Fitting a nanobody to a peptidyl-prolyl cis-trans isomerase

The surface this nanobody covers on its target, a peptidyl-prolyl cis-trans isomerase, combines a largely aromatic pocket, a glycine-rich loop and a polar edge.

Target sequence: MTELIIEDINLGTGDEAKAGQEVTVHYTGWLLDGGQKFDSSKDRNQSFSFPLGAGHVIKGWDQGVQGMKVGGVRKLTIPANLGYGARGAGGVIPPNATLVFEVELLAVN

Starting nanobody: QLQLVESGGGLVQAGGSMRLSCAASRNLFIVEAGWHRQAPGKQRELVAKIDALGTDYADSVKGRFTISRDNTKNTVYLQMNSLKVEDTAVYYCAAHVILQRRTYWGQGTQVTVSS

Computed backbone of the complex, before any changes:
């Protein structure tokens, strides 16, 4: 697959995330193949902030978080070309992996 | 956002040993960490790296240097044995965090090997 799949689990009621803003999220990520969880900000009890649309995160996130509203939860299915590609990541993400995330938008600044 | 802080550098006699440490300021999931060095007038070069698949070393340090990682302390180590004058350089810690497309770098720590 080569396209991002976006599914709103819960729609938020707060401010909308737009490119150029700093966003704060909680997330959990899995490998689609086999369902292995590889990371969660909730396991560290530590939210994650980044400048949206700035290329600081994988492409699937820069595309998939835009348009979320604070309080919302979105499921992102991210093909490898919008994730870690053929290279993968340090043995944690295999080559050509499709990733699944649940992302909760906590704040927009 | 993430700071990497190197420590353990300084002056050491040739043939001696030194251990460098790199502590991460936040508990983020680091998928790959490593040490690079830059000698005066030379380009920065990879010395050692560690990830879930294992370790990798520059040929010039194989058998003398060992990279290791303590995830409970968010710290990466470089044990340097049998040091040579040619190992004199500023040593930089580097880390790649899950999701993020950038490499984080420390400010460096000087290692000076005297004859």
């Amino acid at each position: 697959m080569t396209e991002l799949i976006i599914e709103d689990i819960n729609l938020g009621t707060g401010d909308e995330a737009k490119a150029g803003q700093e966003v704060t999220v909680h997330y959990t990520g899995w490998l689609l193949d086999g369902g292995q969880k590889f990371d969660s900000s909730k396991d560290r009890n530590q939210s994650f902030s980044f400048p949206l649309g700035a290329g600081h995160v994988i492409k699937g996130w820069d595309q998939g978080v835009q348009g979320m509203k604070v309080g919302g939860v979105r499921k992102l299915t991210i093909p490898a070309n919008l994730g870690y590609g053929a290279r993968g990541a340090g043995g944690v993400i295999p080559p050509n992996a499709t990733l699944v995330f649940e992302v909760e938008l906590l704040a927009v600044n | 956002q993430l700071q990497l802080v190197e420590s353990g550098g300084g002056l050491v006699q040739a043939g001696g040993s030194m251990r460098l440490s790199c502590a991460a300021s936040r508990n983020l999931f680091i998928v790959e960490a490593g040490w690079h060095r830059q000698a005066p007038g030379k380009q920065r070069e990879l010395v050692a790296k560690i990830d879930a698949l294992g370790t990798d070393y520059a040929d010039s340090v194989k058998g003398r240097f060992t990279i290791s990682r303590d995830n409970t302390k968010n710290t990466v180590y470089l044990q340097m044995n049998s040091l040579k004058v040619e190992d004199t350089a500023v040593y930089y810690c580097a880390a790649h965090v899950i999701l993020q497309r950038r490499t984080y770098w420390g400010q460096g720590t000087q290692v000076t090997v005297s004859s």

Residues are numbered sequentially along each chain, not by an antibody scheme. The binder's CDR3 loop reaches into the pocket, formed by target residues including Y27, I58, W61 and F101. CDR2 meets the target's loop at G90 and G91, while CDR1 lies between target V92 and the edge around R44.

All structures and binding effects here are computed predictions, not laboratory measurements. Each design adds mutations to the running best, initially the starting nanobody, and they are carried forward only if it scores higher.

What happens when the binder takes N27I in CDR1 and R101K in CDR3?

Prediction: The modelled interaction gets weaker. Binder I27 adds a backbone hydrogen bond to target Q46. However, arginine at 101 lies along target H56 through K59 and bonds to the H56 backbone, whereas lysine retains only contact with I58. That loss may outweigh the gain.

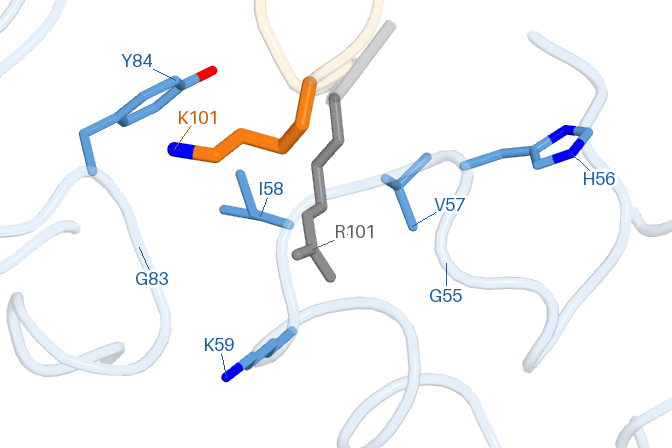
R101K beside target H56 through K59, with the old side chain gray, the new one orange and target residues blue. Here and below, any dashes link polar atoms that lie close in one sampled model; the discussion ignores those that don't recur across predictions.

How does the binder fare with L28K in CDR1 and A52T in CDR2?

Prediction: It scores below the running best and cannot be placed reliably. Binder L28 originally just grazes target R44 and Q46, while A52 shares a backbone hydrogen bond with target G90. Lysine might repel R44, or threonine might crowd the loop.

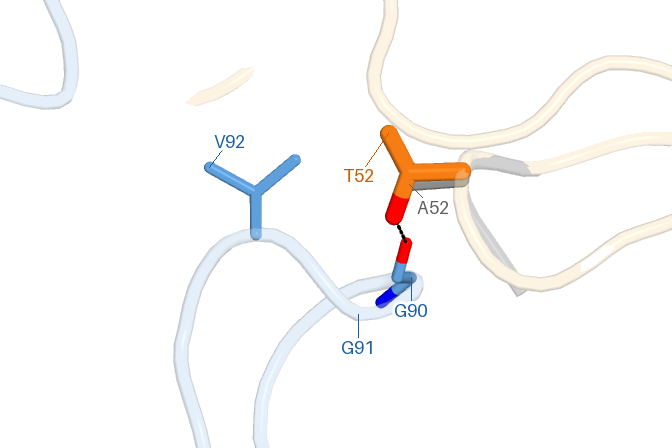
A52T beside target G90, G91 and V92.

What about D51N in CDR2 with R102F in CDR3?

Prediction: The modelled interaction gets stronger, and both mutations stay. Binder N51 keeps the contact with target G90 while shedding a charge. F102 rests against target H56, where arginine had no stable partner. Either change could account for the gain.

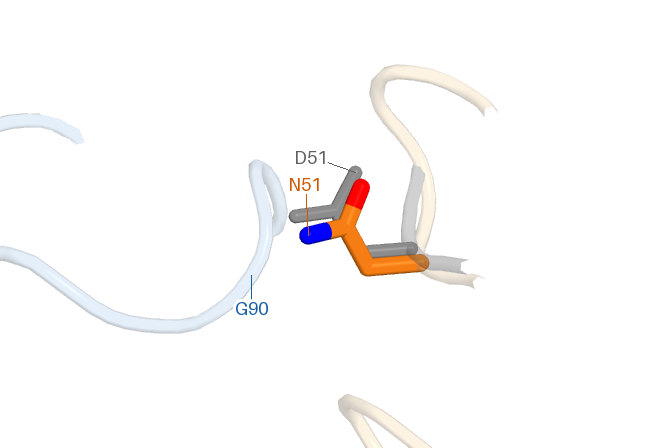
D51N beside target G90.

What follows from placing opposite charges in CDR1 with L28D and F29R?

Prediction: This design scores above the running best and replaces it. Binder D28 turns a marginal contact into a hydrogen bond with target Q46. R29 preserves phenylalanine's contacts with target D39 and V92 and bonds to the F38 backbone. Binder R26 also gains a bond to the target's S47 backbone, so this edge appears to reward polar partners.

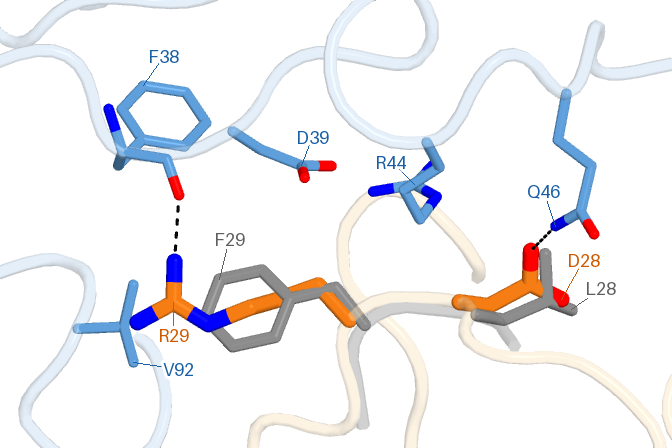
F29R and L28D among target F38, D39, R44, Q46 and V92.

How does CDR3 respond to I98L and Q100E?

Prediction: The design scores below the running best. Binder L98 loses isoleucine's contact with target I93, and E100 only skims target F48, where glutamine sat closely. Binder R29 gains a salt bridge to target D39 but also approaches the like-charged R44, and binder R26 loses its contacts. The losses seem to dominate.

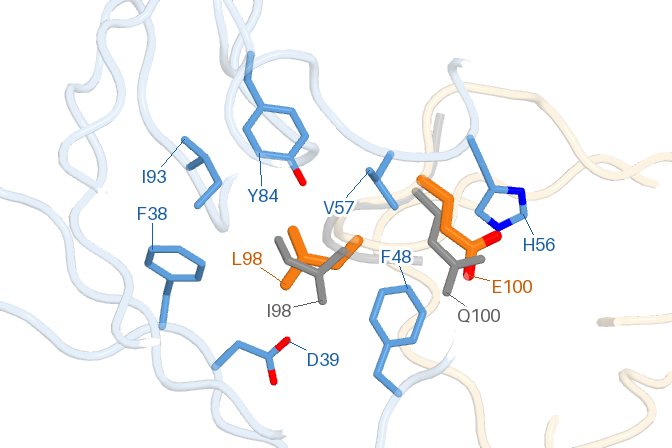
I98L and Q100E near target F38, F48, Y84 and I93.

Suppose I98L is paired with R29I instead?

Prediction: The modelled interaction weakens. Binder L98 keeps the same target neighbours this time, but I29 gives up the bond to target F38 and the contact with V92. Isoleucine's side chain cannot donate a hydrogen bond, which may explain part of the decline.

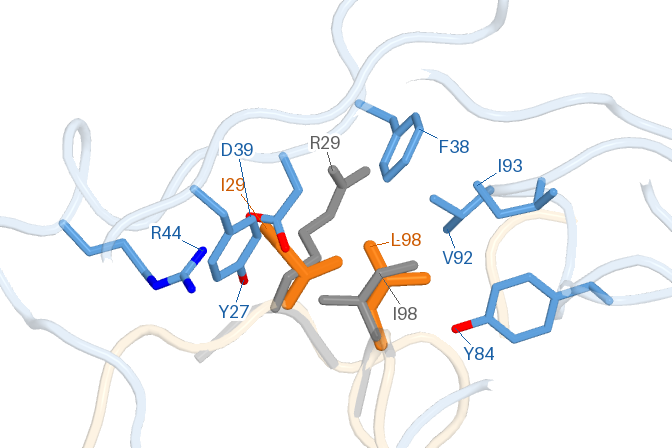
I98L and R29I near target F38, D39, V92 and I93.

What do N51H and R101K do together?

Prediction: They weaken the modelled interaction. Binder H51 still meets target G90. K101 holds the backbone bond to target H56 but no longer reaches I58 or K59, suggesting again that lysine covers this stretch less well than the longer arginine.

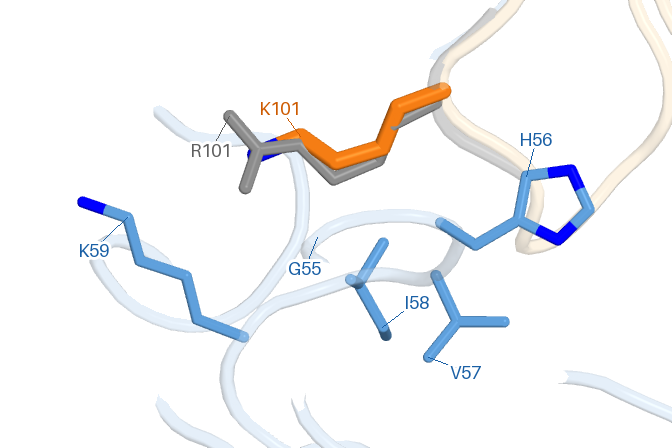
R101K alongside target G55 through K59.

Where do D28S and I98D leave the binder?

Prediction: Far below the running best, with no dependable bound arrangement. Binder I98 normally nestles among target F38, D39, Y84 and I93, so aspartate would bring a negative charge into a mostly hydrophobic spot beside another acid. Serine might also miss the bond that binder D28 makes to target Q46.

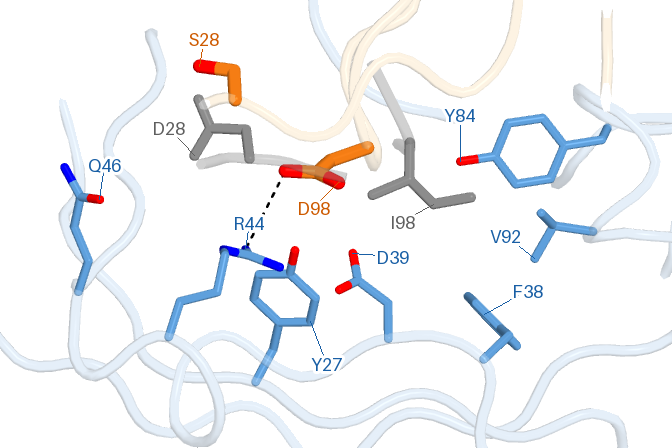
I98D and D28S with target F38, D39, Q46 and Y84.

What is the effect of R29E with F102H?

Prediction: The modelled interaction gets much weaker, and the binder's placement is uncertain. Glutamate would sit near target D39 and could not donate arginine's hydrogen bond to the target's F38 backbone. Replacing binder F102 beside target H56 may also play a part.

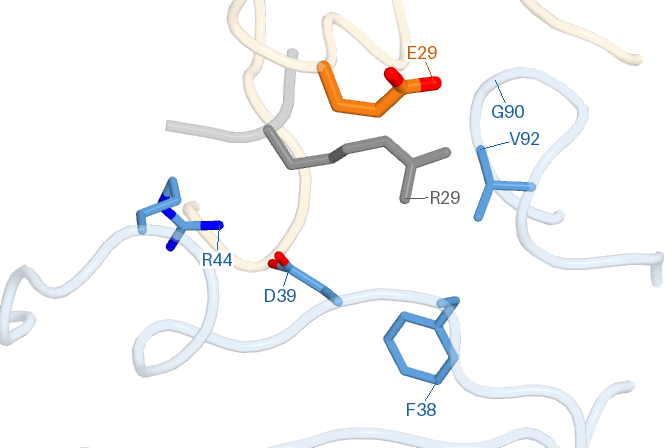
R29E with target F38, D39, R44 and V92.

How do the adjacent mutations Q100E and R101M fare?

Prediction: The design scores below the running best. Binder E100 still touches target F48, and M101 keeps arginine's contacts except with target K59. Further away, binder D28 loses its bond to target Q46, and binder R26 switches its bond from target S47 to Q46. Some of the cost may therefore arise in CDR1.

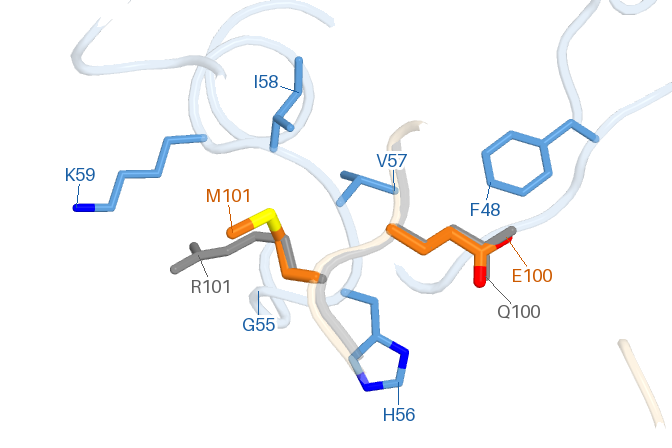
R101M and Q100E near target F48 and H56 through K59.

What if the binder carries R26E and L99G?

Prediction: The modelled interaction becomes far weaker, and the binder sits differently. Its L99 had filled the pocket of target Y27, I58, W61 and F101, whereas glycine, lacking a side chain, merely brushes target D43. Binder E26 loses arginine's hold on target Q46 and S47. Both losses plausibly matter.

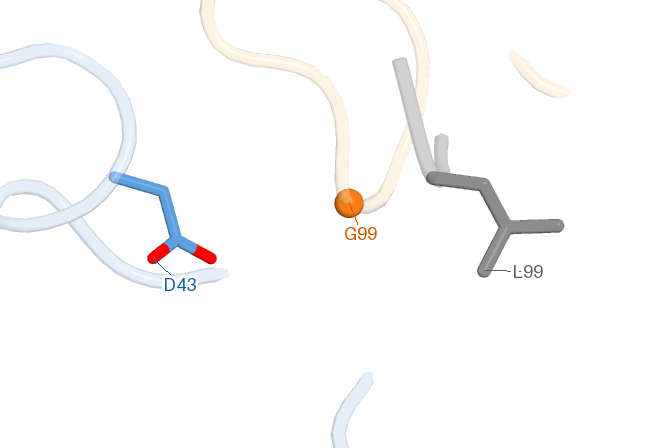
L99G near target D43, with the old binder overlaid on the new pose.

What comes of L99I with F102G?

Prediction: The modelled interaction strengthens, making this the running best. Binder I99 stays in the pocket, packing against target V57 in place of I58 while retaining its backbone bonds to I58 and Y84. G102 gives up contact with target H56, so that contact appears dispensable. Isoleucine may fit better, or glycine may relax the loop.

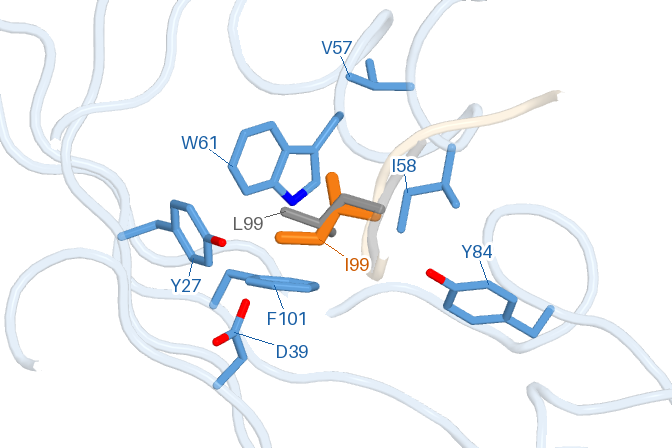
L99I among target Y27, V57, I58, W61 and F101.

What happens with two neighbouring leucines, through I98L and I99L?

Prediction: This design scores below the running best. Binder L98 retains its partners, and binder L99 shifts from target V57 back to I58. Such similar contacts explain little, though isoleucine's branching close to the backbone may suit this loop.

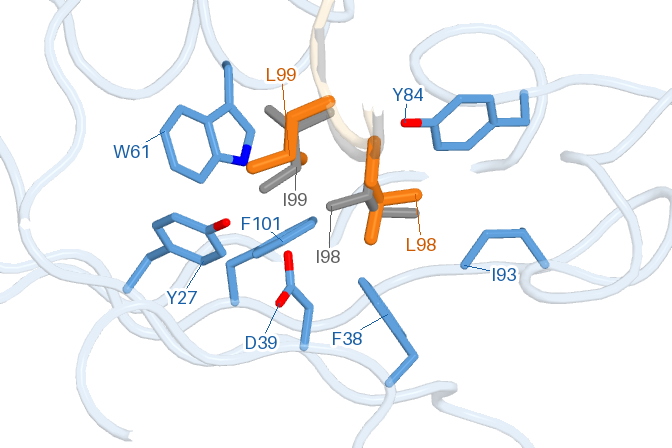
I99L and I98L among target Y27, F38, W61, Y84 and I93.

How does the binder respond to D28M and I99R?

Prediction: It scores far below the running best, and no reliable complex emerges. Arginine would push a long, charged side chain into the hydrophobic pocket that binder I99 fills. Methionine at 28 is also a poor substitute for aspartate as a hydrogen-bond partner for target Q46.

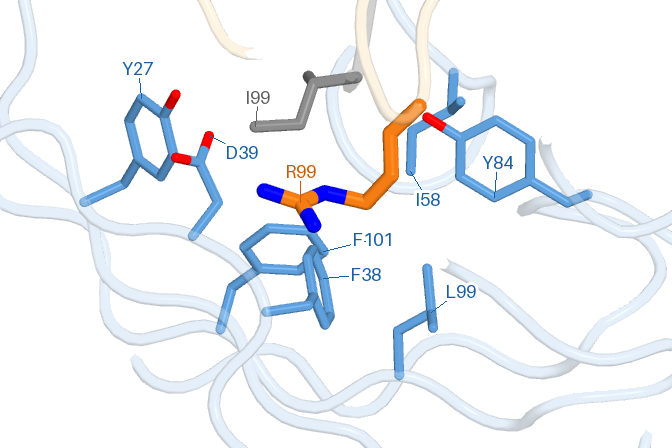
I99R overlaid on the earlier design's pose, among target Y27, F38, I58, Y84 and F101.

And if I99L comes with D28L?

Prediction: The modelled interaction gets much weaker. Binder L99 again trades target V57 for I58, while L28 forfeits the bond to target Q46 and only grazes R44. Binder R26 also lets go of target Q46 and S47, suggesting that aspartate at 28 helps organize this part of CDR1.

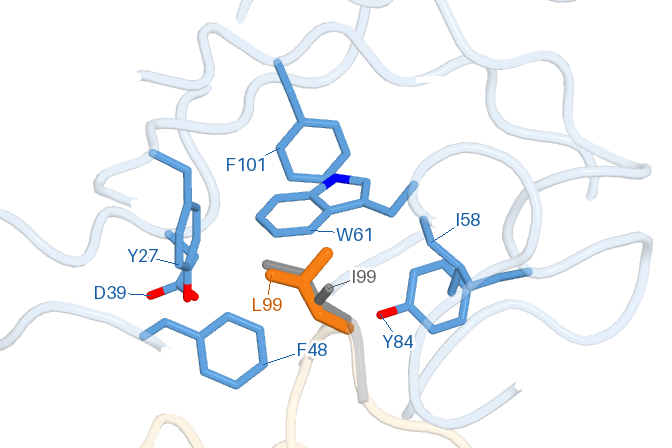
I99L among target Y27, I58, W61, Y84 and F101.

What does R29F do alongside I98L?

Prediction: The pair scores below the running best. Binder F29 touches target D39 and V92 but cannot make arginine's bond to the F38 backbone. Binder L98 keeps the same neighbours, so the missing bond is the more visible loss, though leucine may share the cost.

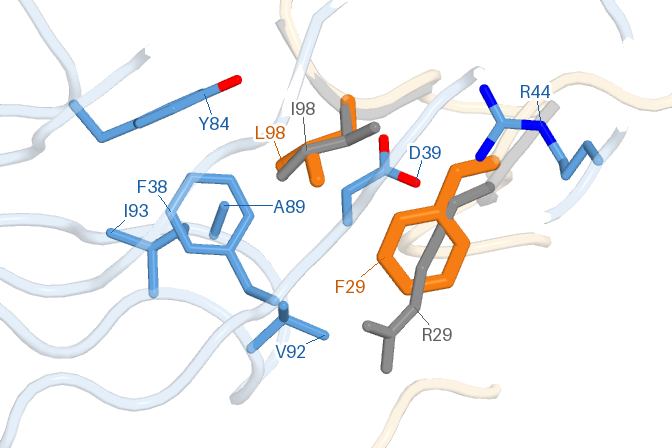
I98L and R29F near target F38, D39, V92 and I93.

What about two threonines, from R26T and N51T?

Prediction: The modelled interaction weakens sharply. Binder T51 still meets target G90, but T26 has no lasting contact, probably because it is too short to reach target Q46 and S47. The bond from binder D28 to target Q46 goes too, another sign that positions 26 and 28 may support each other.

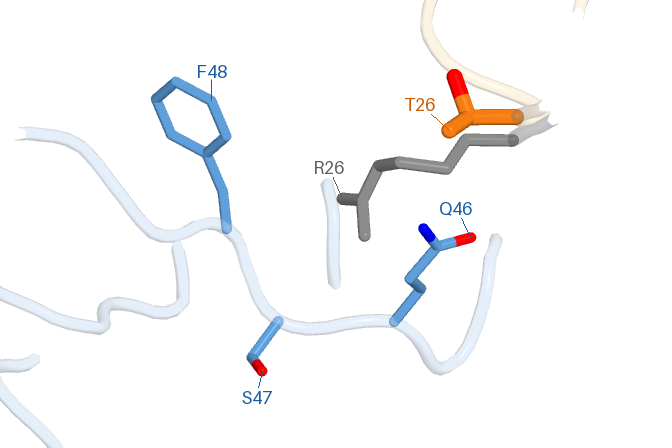
R26T near target Q46, S47 and F48.

How does R29K fare with N51H?

Prediction: The design scores below the running best. Binder K29 keeps the positive charge and lies against target F38, D39 and V92, but lacks the bond to the F38 backbone. Binder H51 stays on target G90. Charge alone may not replace arginine's hydrogen-bonding geometry, although histidine could also contribute.

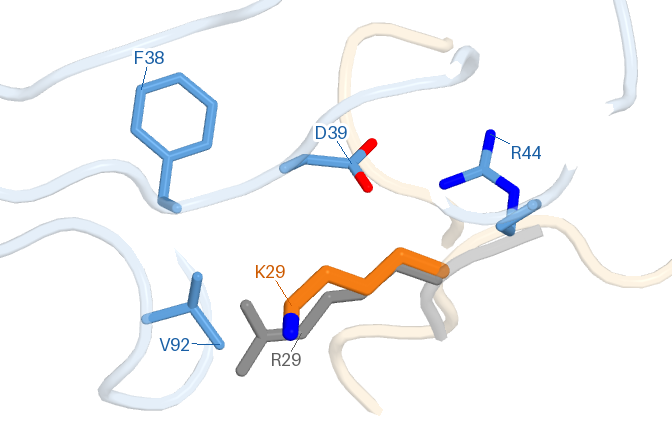
R29K among target F38, D39, R44 and V92.

What results from N27D and N51L?

Prediction: The modelled interaction gets far weaker. Binder D27 stays against target R44 but loses its backbone bond to Q46, and binder D28 loses its bond there too. L51 still touches target G90, yet binder A52 and R29 slip from target G91 and V92, respectively. Both loops appear to loosen.

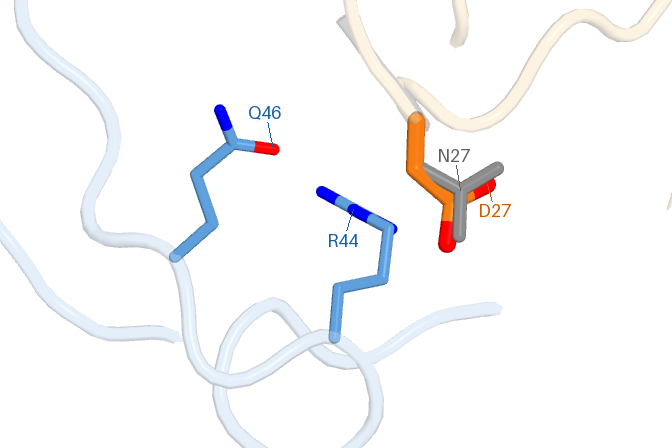
N27D beside target R44 and Q46.

The best design overall carries L28D, F29R, D51N, L99I and R102G relative to the starting nanobody. It scores far above the start, and its interface is predicted with confidence.

Final nanobody: QLQLVESGGGLVQAGGSMRLSCAASRNDRIVEAGWHRQAPGKQRELVAKINALGTDYADSVKGRFTISRDNTKNTVYLQMNSLKVEDTAVYYCAAHVIIQRGTYWGQGTQVTVSS

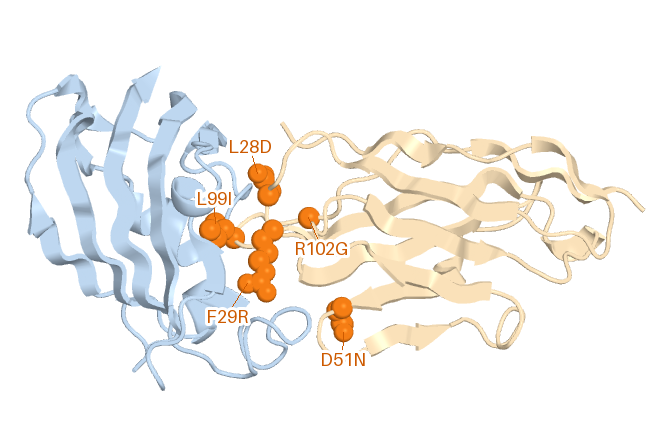
The whole final complex, with the target pale blue, the binder pale orange and side chains that differ from the start as orange spheres.

What does this target want from a binder? Because the mutations come in pairs, preferences at single positions remain inferences. In CDR3, the predictions favor branched hydrophobic side chains, with binder I99 in the aromatic pocket and I98 against target F38, Y84 and I93. Beside them, they favor neutral Q100 on target F48 and the long R101 along target H56 through I58, while position 102 needs no side chain.

In CDR1, the predictions favor hydrogen-bonding partners: binder R26 for the target's S47 backbone, N27 and D28 for target R44 and Q46, and R29 for the target's F38 backbone. In CDR2, they favor compact, neutral N51 and A52 against the glycine-rich loop. They argue against charge at binder 98 or 99, emptying the pocket, acids at 26, 27, 29 or 100, and hydrophobic residues at 28. Even lysine for arginine or leucine for isoleucine appears only in designs that score lower.